Q: The target is a YgiT-type zinc finger domain-containing protein: MRCVICGSPDIEHKEVEEEIKVGNDIVIVPAKVKVCMNCGERYYDRETMKMLEEVEDKIEKKQLKFELMGKVLKVAGGDVKIKA

The starting minibinder is: GKEAERALIKHMANIGKEKDINVEVLYVREDGRPRRLAFALENEDLNLAITVDFIERTVKIMAGPNEKGKGIVKDIIERFFKKLKELQ

Backbone model:
């Protein structure tokens, strides 16, 4: 197979961490997918897509247990200076 | 919709059976955007990938080298667009 975006034949099966944003939280879901090693485009088979959809549905219904990994933080105020 | 996706998947699978081509159905995810459907078609004579976005109504096609498979690739692409037009 060749990548539809860049034409590279360098497609590898890799385990990736899918990030699902839920309000201010990020849920990490491991998934094995095909990845273009040249441009990073991800290709999902039907079973993986079904699993991700089921996980997303269970998140919405609050039916999953999570392992806390860290916090998501927002920079406060409008007077914060960020160095270039 | 899902009906159009299923019909297109069935159509491409039938082409694969007819022409002895391995057809793999893949999905492309993008945050905040609709998922795209991709077909990877491959045998010893051809390597073809087709991605369709049903919302933007766009198609991307990547075909390998042209020799023995060129006529078959052209036929597959024509039949793909004919079917896609029927589903709209």
């Amino acid at each position: 197979m060749r990548c539809v975006i860049c034409g590279s034949p360098d497609i590898e099966h890799k385990e990736v961490e899918e990030e699902i944003k839920v309000g201010n939280d990020i849920v990490i879901v491991p998934a094995k997918v095909k990845v273009c090693m040249n441009c990073g485009e991800r290709y999902y088979d039907r079973e993986t897509m079904k699993m991700l959809e089921e996980v997303e549905d269970k998140i919405e219904k609050k039916q999953l247990k999570f392992e806390l990994m860290g916090k998501v933080l927002k920079v406060a105020g409008g007077d914060v200076k960020i160095k270039a | 919709g899902k009906e159009a996706e299923r019909a297109l998947i069935k159509h491409m699978a039938n082409i694969g059976k007819e022409k002895d081509i391995n057809v793999e159905v893949l999905y492309v995810r993008e945050d905040g955007r609709p998922r795209r459907l991709a077909f990877a078609l491959e045998n010893e004579d051809l390597n073809l990938a087709i991605t369709v976005d049903f919302i933007e109504r766009t198609v991307k096609i990547m075909a390998g080298p042209n020799e023995k498979g060129k006529g078959i690739v052209k036929d597959i692409i024509e039949r793909f667009f004919k079917k896609l037009k029927e589903l709209q």

Where do they meet?

A: The binder's first strand pairs with target Y44, and its sheet covers target M1, V4 and Y43, flanked by salt bridges. All structures and binding changes here are computed, with none confirmed by measurement.

Q: What do the binder mutations R29L and R35P do in the first round?

A: R29, on strand 1, contacts target Y44, M49 and L52 and pairs with E56; R35 has no steady partner. No change in binding is expected. L29 retains target Y44 and M49, and P35 reaches M49, perhaps offsetting the lost salt bridge. The start remains the parent sequence, which only an improvement replaces.

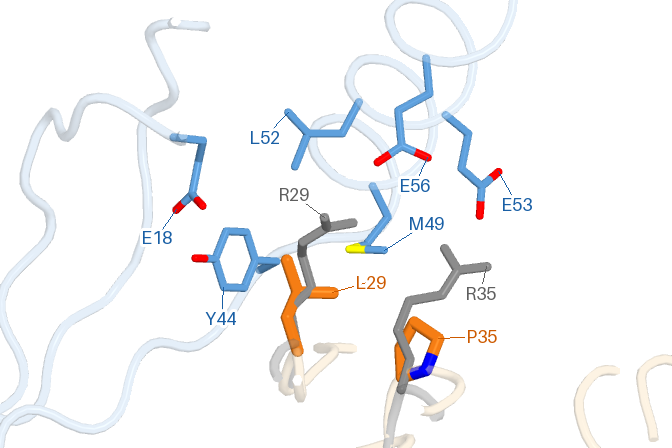
R29L and R35P near target Y44, M49 and E56, with old side chains gray, new ones orange and target residues blue. Dashes in these pictures mark polar contacts in a single prediction; the text counts only contacts that most of the models share.

Q: And Y27L, N47Q and T51E?

A: Y27 makes the backbone bond to target Y44 and lies against R46 and M49; on strand 3, N47 meets target M1 and T51 target V4. The set is expected to hurt. No reliable pose emerges, leaving the cause open.

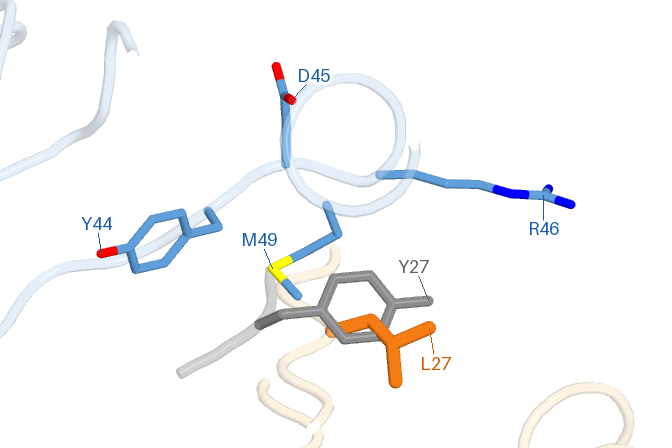
Y27L laid onto the parent's pose, near target Y44, R46 and M49.

Q: What about L26F, R36Q and I61T?

A: L26 nestles among target M1, Y43 and D45, R36 pairs with target E41, and I61 lacks lasting contact. These are expected to hurt. The pose is uncertain, though phenylalanine might crowd leucine's niche.

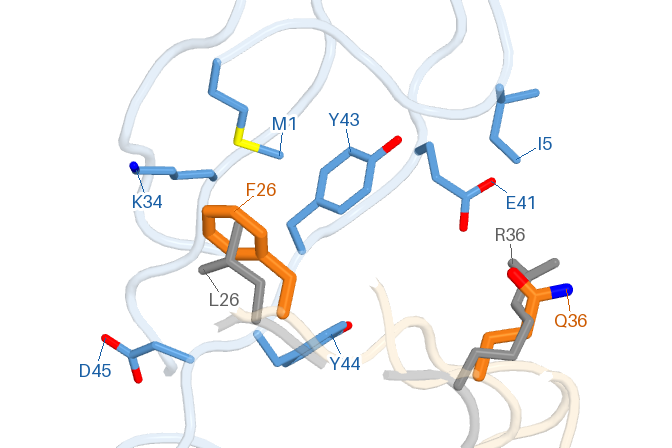
L26F and R36Q near target M1, E41 and Y43.

Q: Suppose R29L comes with G64L?

A: R29 has its original partners, while G64, on strand 4, grazes target R2. The pair is expected to help and joins the parent sequence. L29 keeps target Y44 and M49, and L64 lies along target R2, plausibly supplying surface that glycine lacks. Elsewhere, I9 and V25 gain target R46 and K60 bonds to target V4's backbone, while binder R36, A40 and N47 lose contacts.

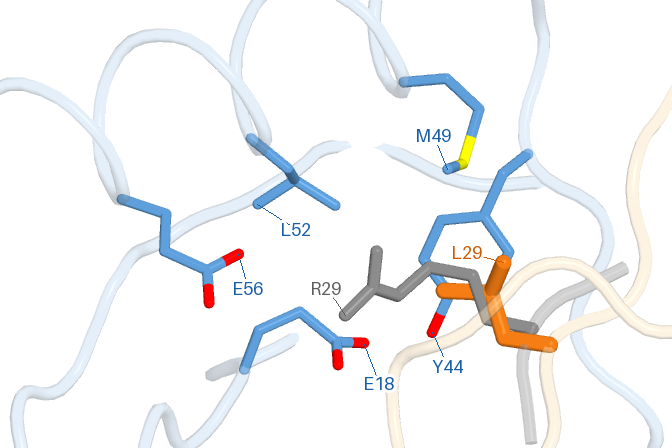
R29L near target Y44, M49 and E56.

Q: How do V28I and N47E fare?

A: V28 rests on target E41 and Y43; N47 skims target M1 and R2. Expected to help, both are carried forward. I28 keeps valine's partners and E47 forms a salt bridge with target R2, so fuller packing and complementary charge may each contribute.

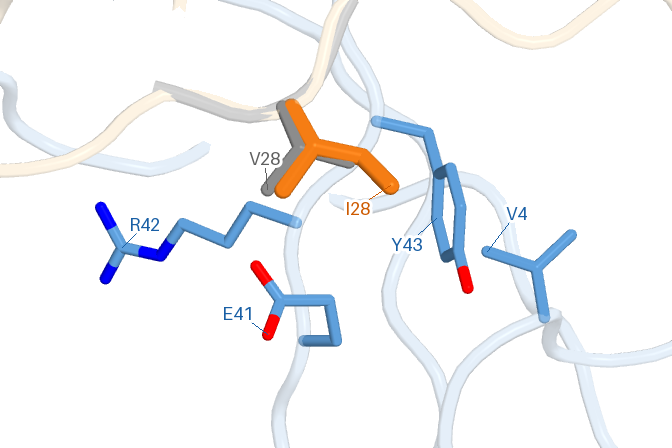
V28I near target E41 and Y43.

Q: Then I28E and E47Q?

A: They replace the residues making those contacts, and are expected to hurt badly. No dependable pose results, but E28 would put an acid beside target E41, and neutral Q47 cannot form the salt bridge.

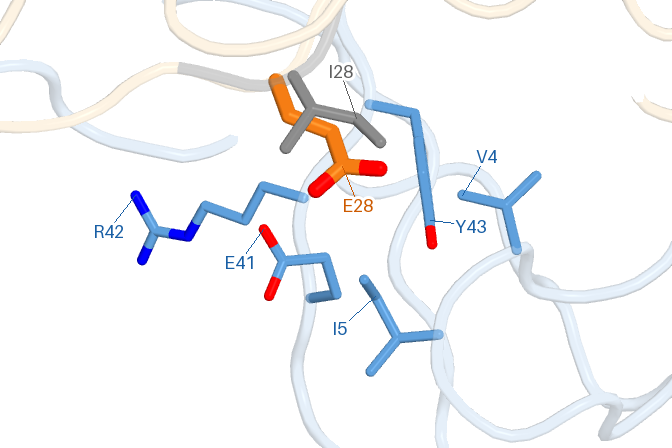
I28E near target E41 and Y43.

Q: What of K2P, A38V and D45N?

A: K2, in helix 1, pairs with target E53; A38, on strand 2, grazes target V4; the binder's loop residue D45 has no stable partner. The trio is expected to help and enters the parent sequence. P2 and N45 make no steady contact, while V38 settles against target V4 and I28 gains target I5, suggesting a snugger hydrophobic fit. Y27 loses target R46.

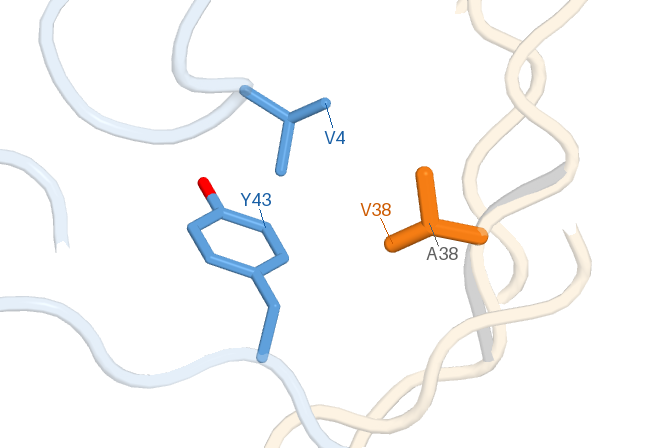
A38V near target V4 and Y43.

Q: And a round with E24D and M62Q?

A: E24 pairs with target K34, and M62 leans on target V4. The expected effect is neutral. D24 preserves the salt bridge, and Q62 stays against target V4 while bonding to its backbone, apparently an even trade.

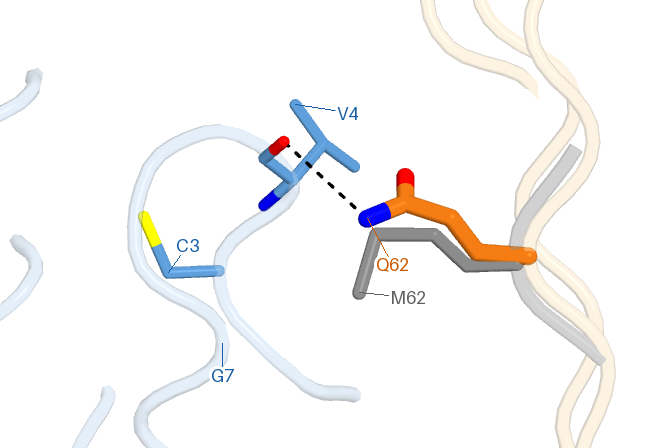
M62Q near target C3, V4 and G7.

Q: What happens with I9V, I28V and R33P?

A: I9, in helix 1, contacts target R46; I28 covers target I5, E41 and Y43; R33 has no regular partner. This is expected to hurt greatly. V9 scarcely reaches target R46 and V28 loses target I5. Shorter side chains may leave gaps, and proline may strain strand 2.

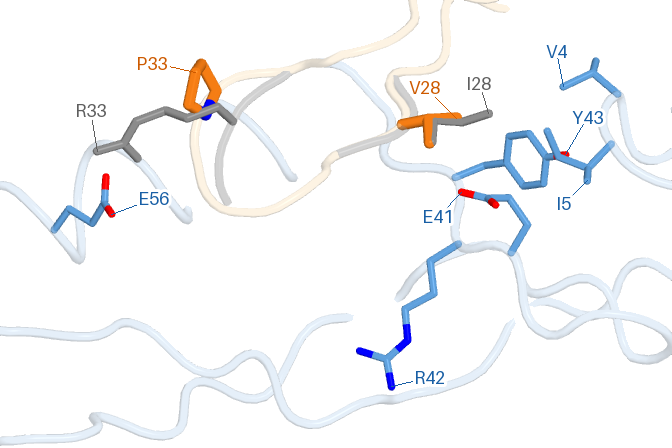
I28V and R33P with target I5, E41, Y43 and E56.

Q: How about L29K, R33K and R36Y?

A: L29 lies on target Y44 and M49, R33 is free, and R36 brushes target I5. Predicted binding holds level. K29 keeps both contacts, probably through its hydrocarbon stem, while K33 and Y36 find no steady partner.

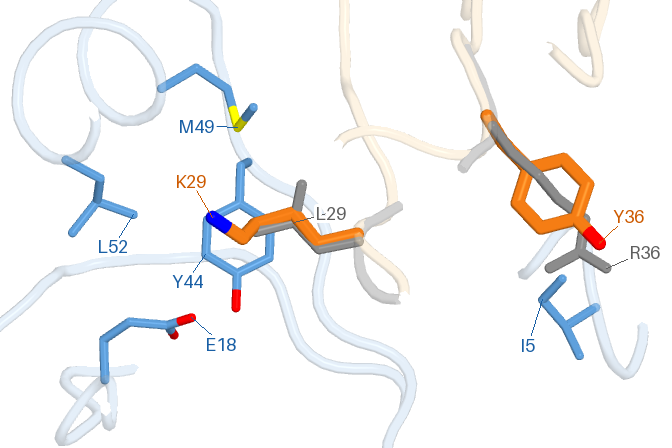
L29K and R36Y near target I5, Y44 and M49.

Q: And L26I with V38A?

A: L26 touches target M1, Y43 and D45, and V38 covers target V4. The mutations are expected to hurt severely. I26 retains only target Y43, A38 hardly reaches target V4, and P34 loses target M49. Despite gains at binder Y27 and R36, altered branching and lost bulk probably loosen the fit.

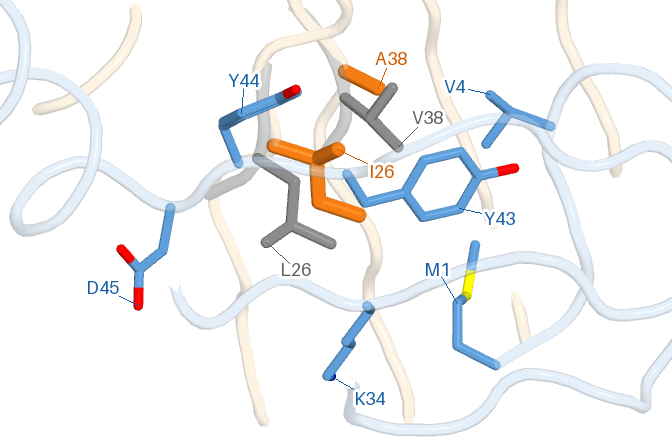
L26I and V38A near target M1, V4 and Y43.

Q: What if E24D accompanies L29K?

A: E24 engages target K34, and L29 target Y44 and M49. This is expected to neither help nor hurt. Those contacts all survive, suggesting that a shorter acid and a lysine stem are adequate substitutes.

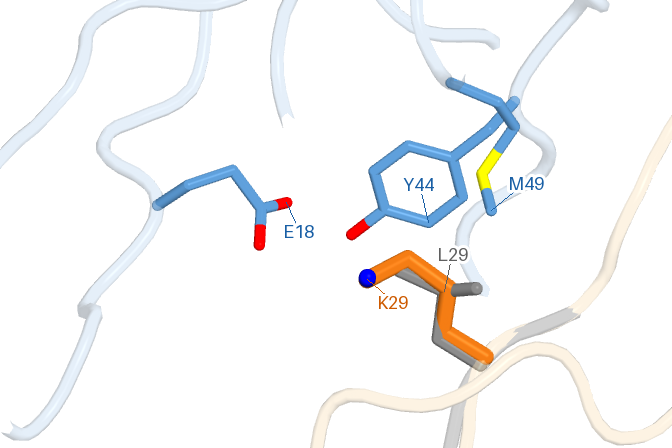
L29K near target Y44 and M49.

Q: What comes of I9Q, I28Y and R36Y?

A: I9 meets target R46, I28 spans target I5, E41 and Y43, and R36 skims target I5. The round is expected to hurt considerably. Y28 adds a hydrogen bond to target E41 and Y36 reaches target V4, but Q9 and V25 slip from target R46, V38 from target V4, and E42 from target M1's backbone. Binder R6 also nears the like-charged target R46. The larger ring at 28 may displace the sheet.

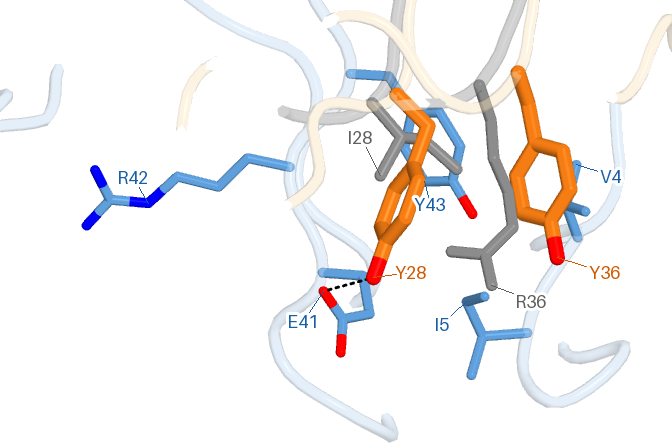
I28Y and R36Y near target V4, E41 and Y43.

Q: And V25T with R36Y?

A: V25 adjoins target R46, while R36 only brushes target I5. Little difference is expected. Both replacements keep that pattern, threonine presumably because it resembles valine in shape.

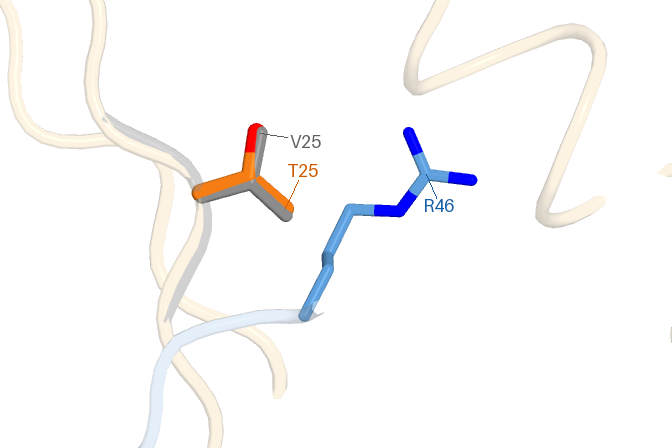
V25T beside target R46.

Q: How do E24T, L29I and R33H compare?

A: E24 pairs with target K34, L29 covers target Y44 and M49, and R33 is unengaged. Together they are expected to hurt. I29 keeps its contacts and H33 stays free, so suspicion falls on the salt bridge that T24 cannot make.

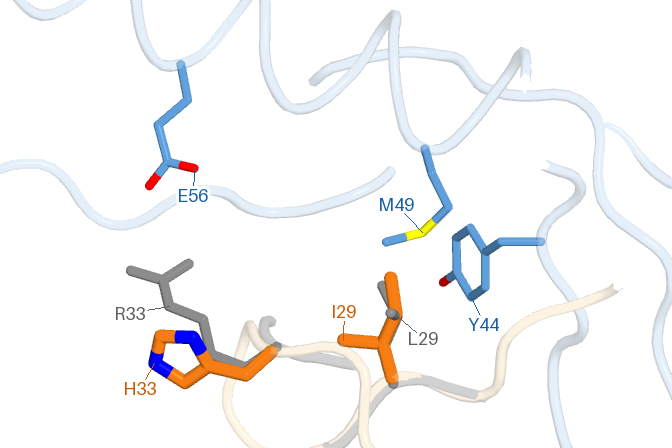
L29I and R33H with target Y44, M49 and E56.

Q: What about I9W, I28Y and T51E?

A: I9 sits against target R46 and I28 against target I5, E41 and Y43; T51 grazes target V4. These are expected to hurt sharply. Without a trustworthy pose, crowding by the rings and a charge beside valine are only possible explanations.

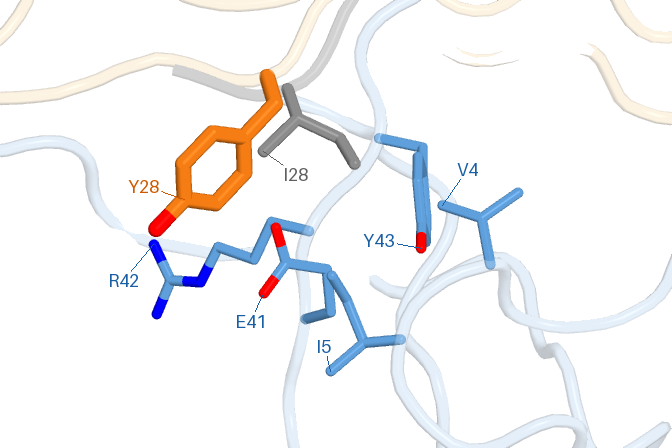
I28Y near target I5, E41 and Y43.

Q: Suppose L29K and R36Y come with L64Y?

A: L29 meets target Y44 and M49, R36 skims target I5, and L64 lines target R2. Expected binding is about the same. Y36 has no lasting partner, while K29 and Y64 preserve their contacts; a ring seems to serve as well as leucine against arginine.

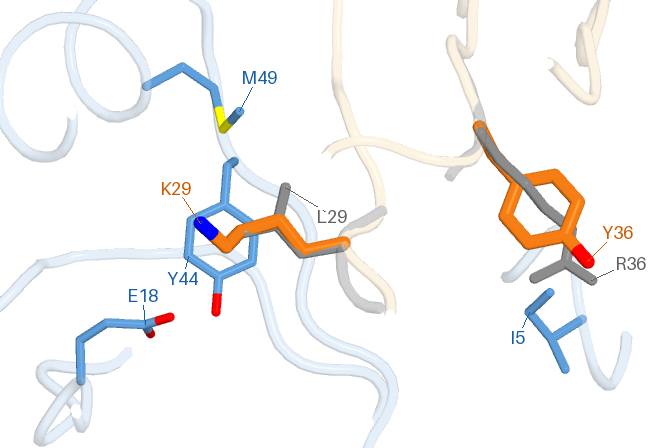
L29K and R36Y near target I5, Y44 and M49.

Q: And E24A, A40T and E47L?

A: E24 and E47 pair with target K34 and R2 respectively, and A40 just reaches target M1. The combination is expected to hurt. T40 now contacts target M1 and L47 rests on target R2, which probably cannot repay two lost salt bridges. Binder I28 and M62 also lose packing.

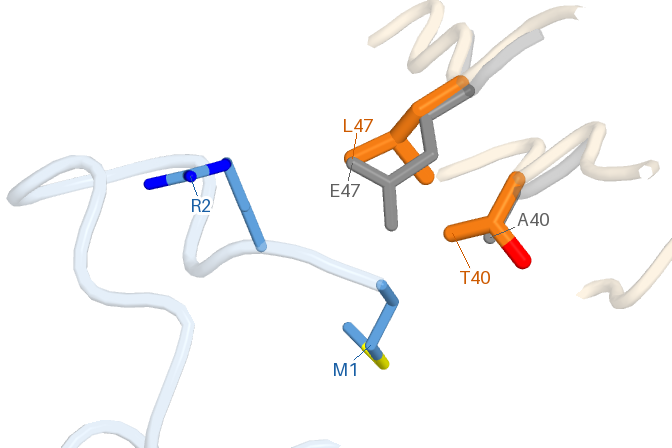
E47L and A40T near target M1 and R2.

Q: What do E24H, Y27N and P34A do?

A: E24 pairs with target K34, Y27 bonds to target Y44, and both Y27 and P34 touch target M49. This is expected to hurt a great deal. N27 keeps tyrosine's contacts, but H24 and A34 only graze their partners, and I28 loses target I5. Lost charge and thinner packing may combine.

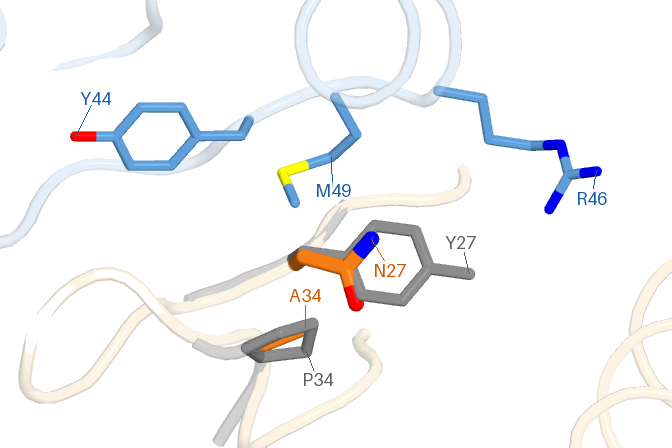
Y27N and P34A near target Y44, R46 and M49.

Q: Which sequence ranks best overall?

A: The parent sequence carrying K2P, V28I, R29L, A38V, D45N, N47E and G64L is predicted to bind far better than the start, with a confidently modelled interface: GPEAERALIKHMANIGKEKDINVEVLYILEDGRPRRLVFALENENLELAITVDFIERTVKIMALPNEKGKGIVKDIIERFFKKLKELQ

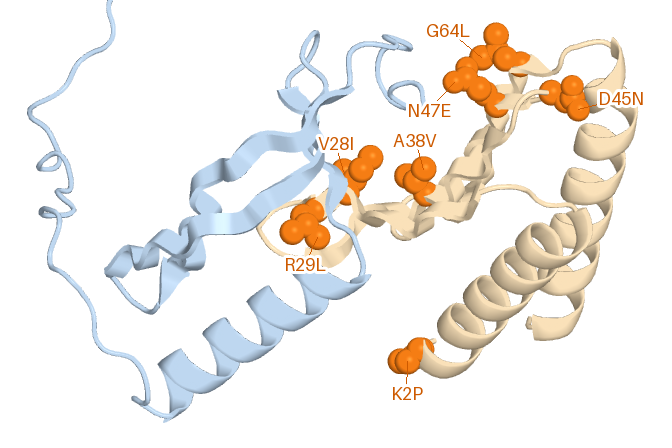
The final complex, with the target pale blue, the binder pale orange and side chains that differ from the start as orange spheres.

Q: So what does this target want from a binder?

A: The predictions favor a strand paired through binder position 27 with target Y44, surrounded by closely fitting aliphatic residues: L26 and I28 over target Y43, V38 on target V4, and I9 against target R46. They favor acids at 24 and 47, facing target K34 and R2, and leucine or tyrosine at 64. Binder E42 and K60 add hydrogen bonds to the target's backbone, and Y27 and P34 cover target M49. Positions 25, 29, 36 and 62 appear more forgiving.

Because the mutations come in groups, individual blame is inferred. Still, the predictions argue against removing either acid, shrinking 9 or 38, reshaping L26, or putting a charge or an aromatic ring at 28.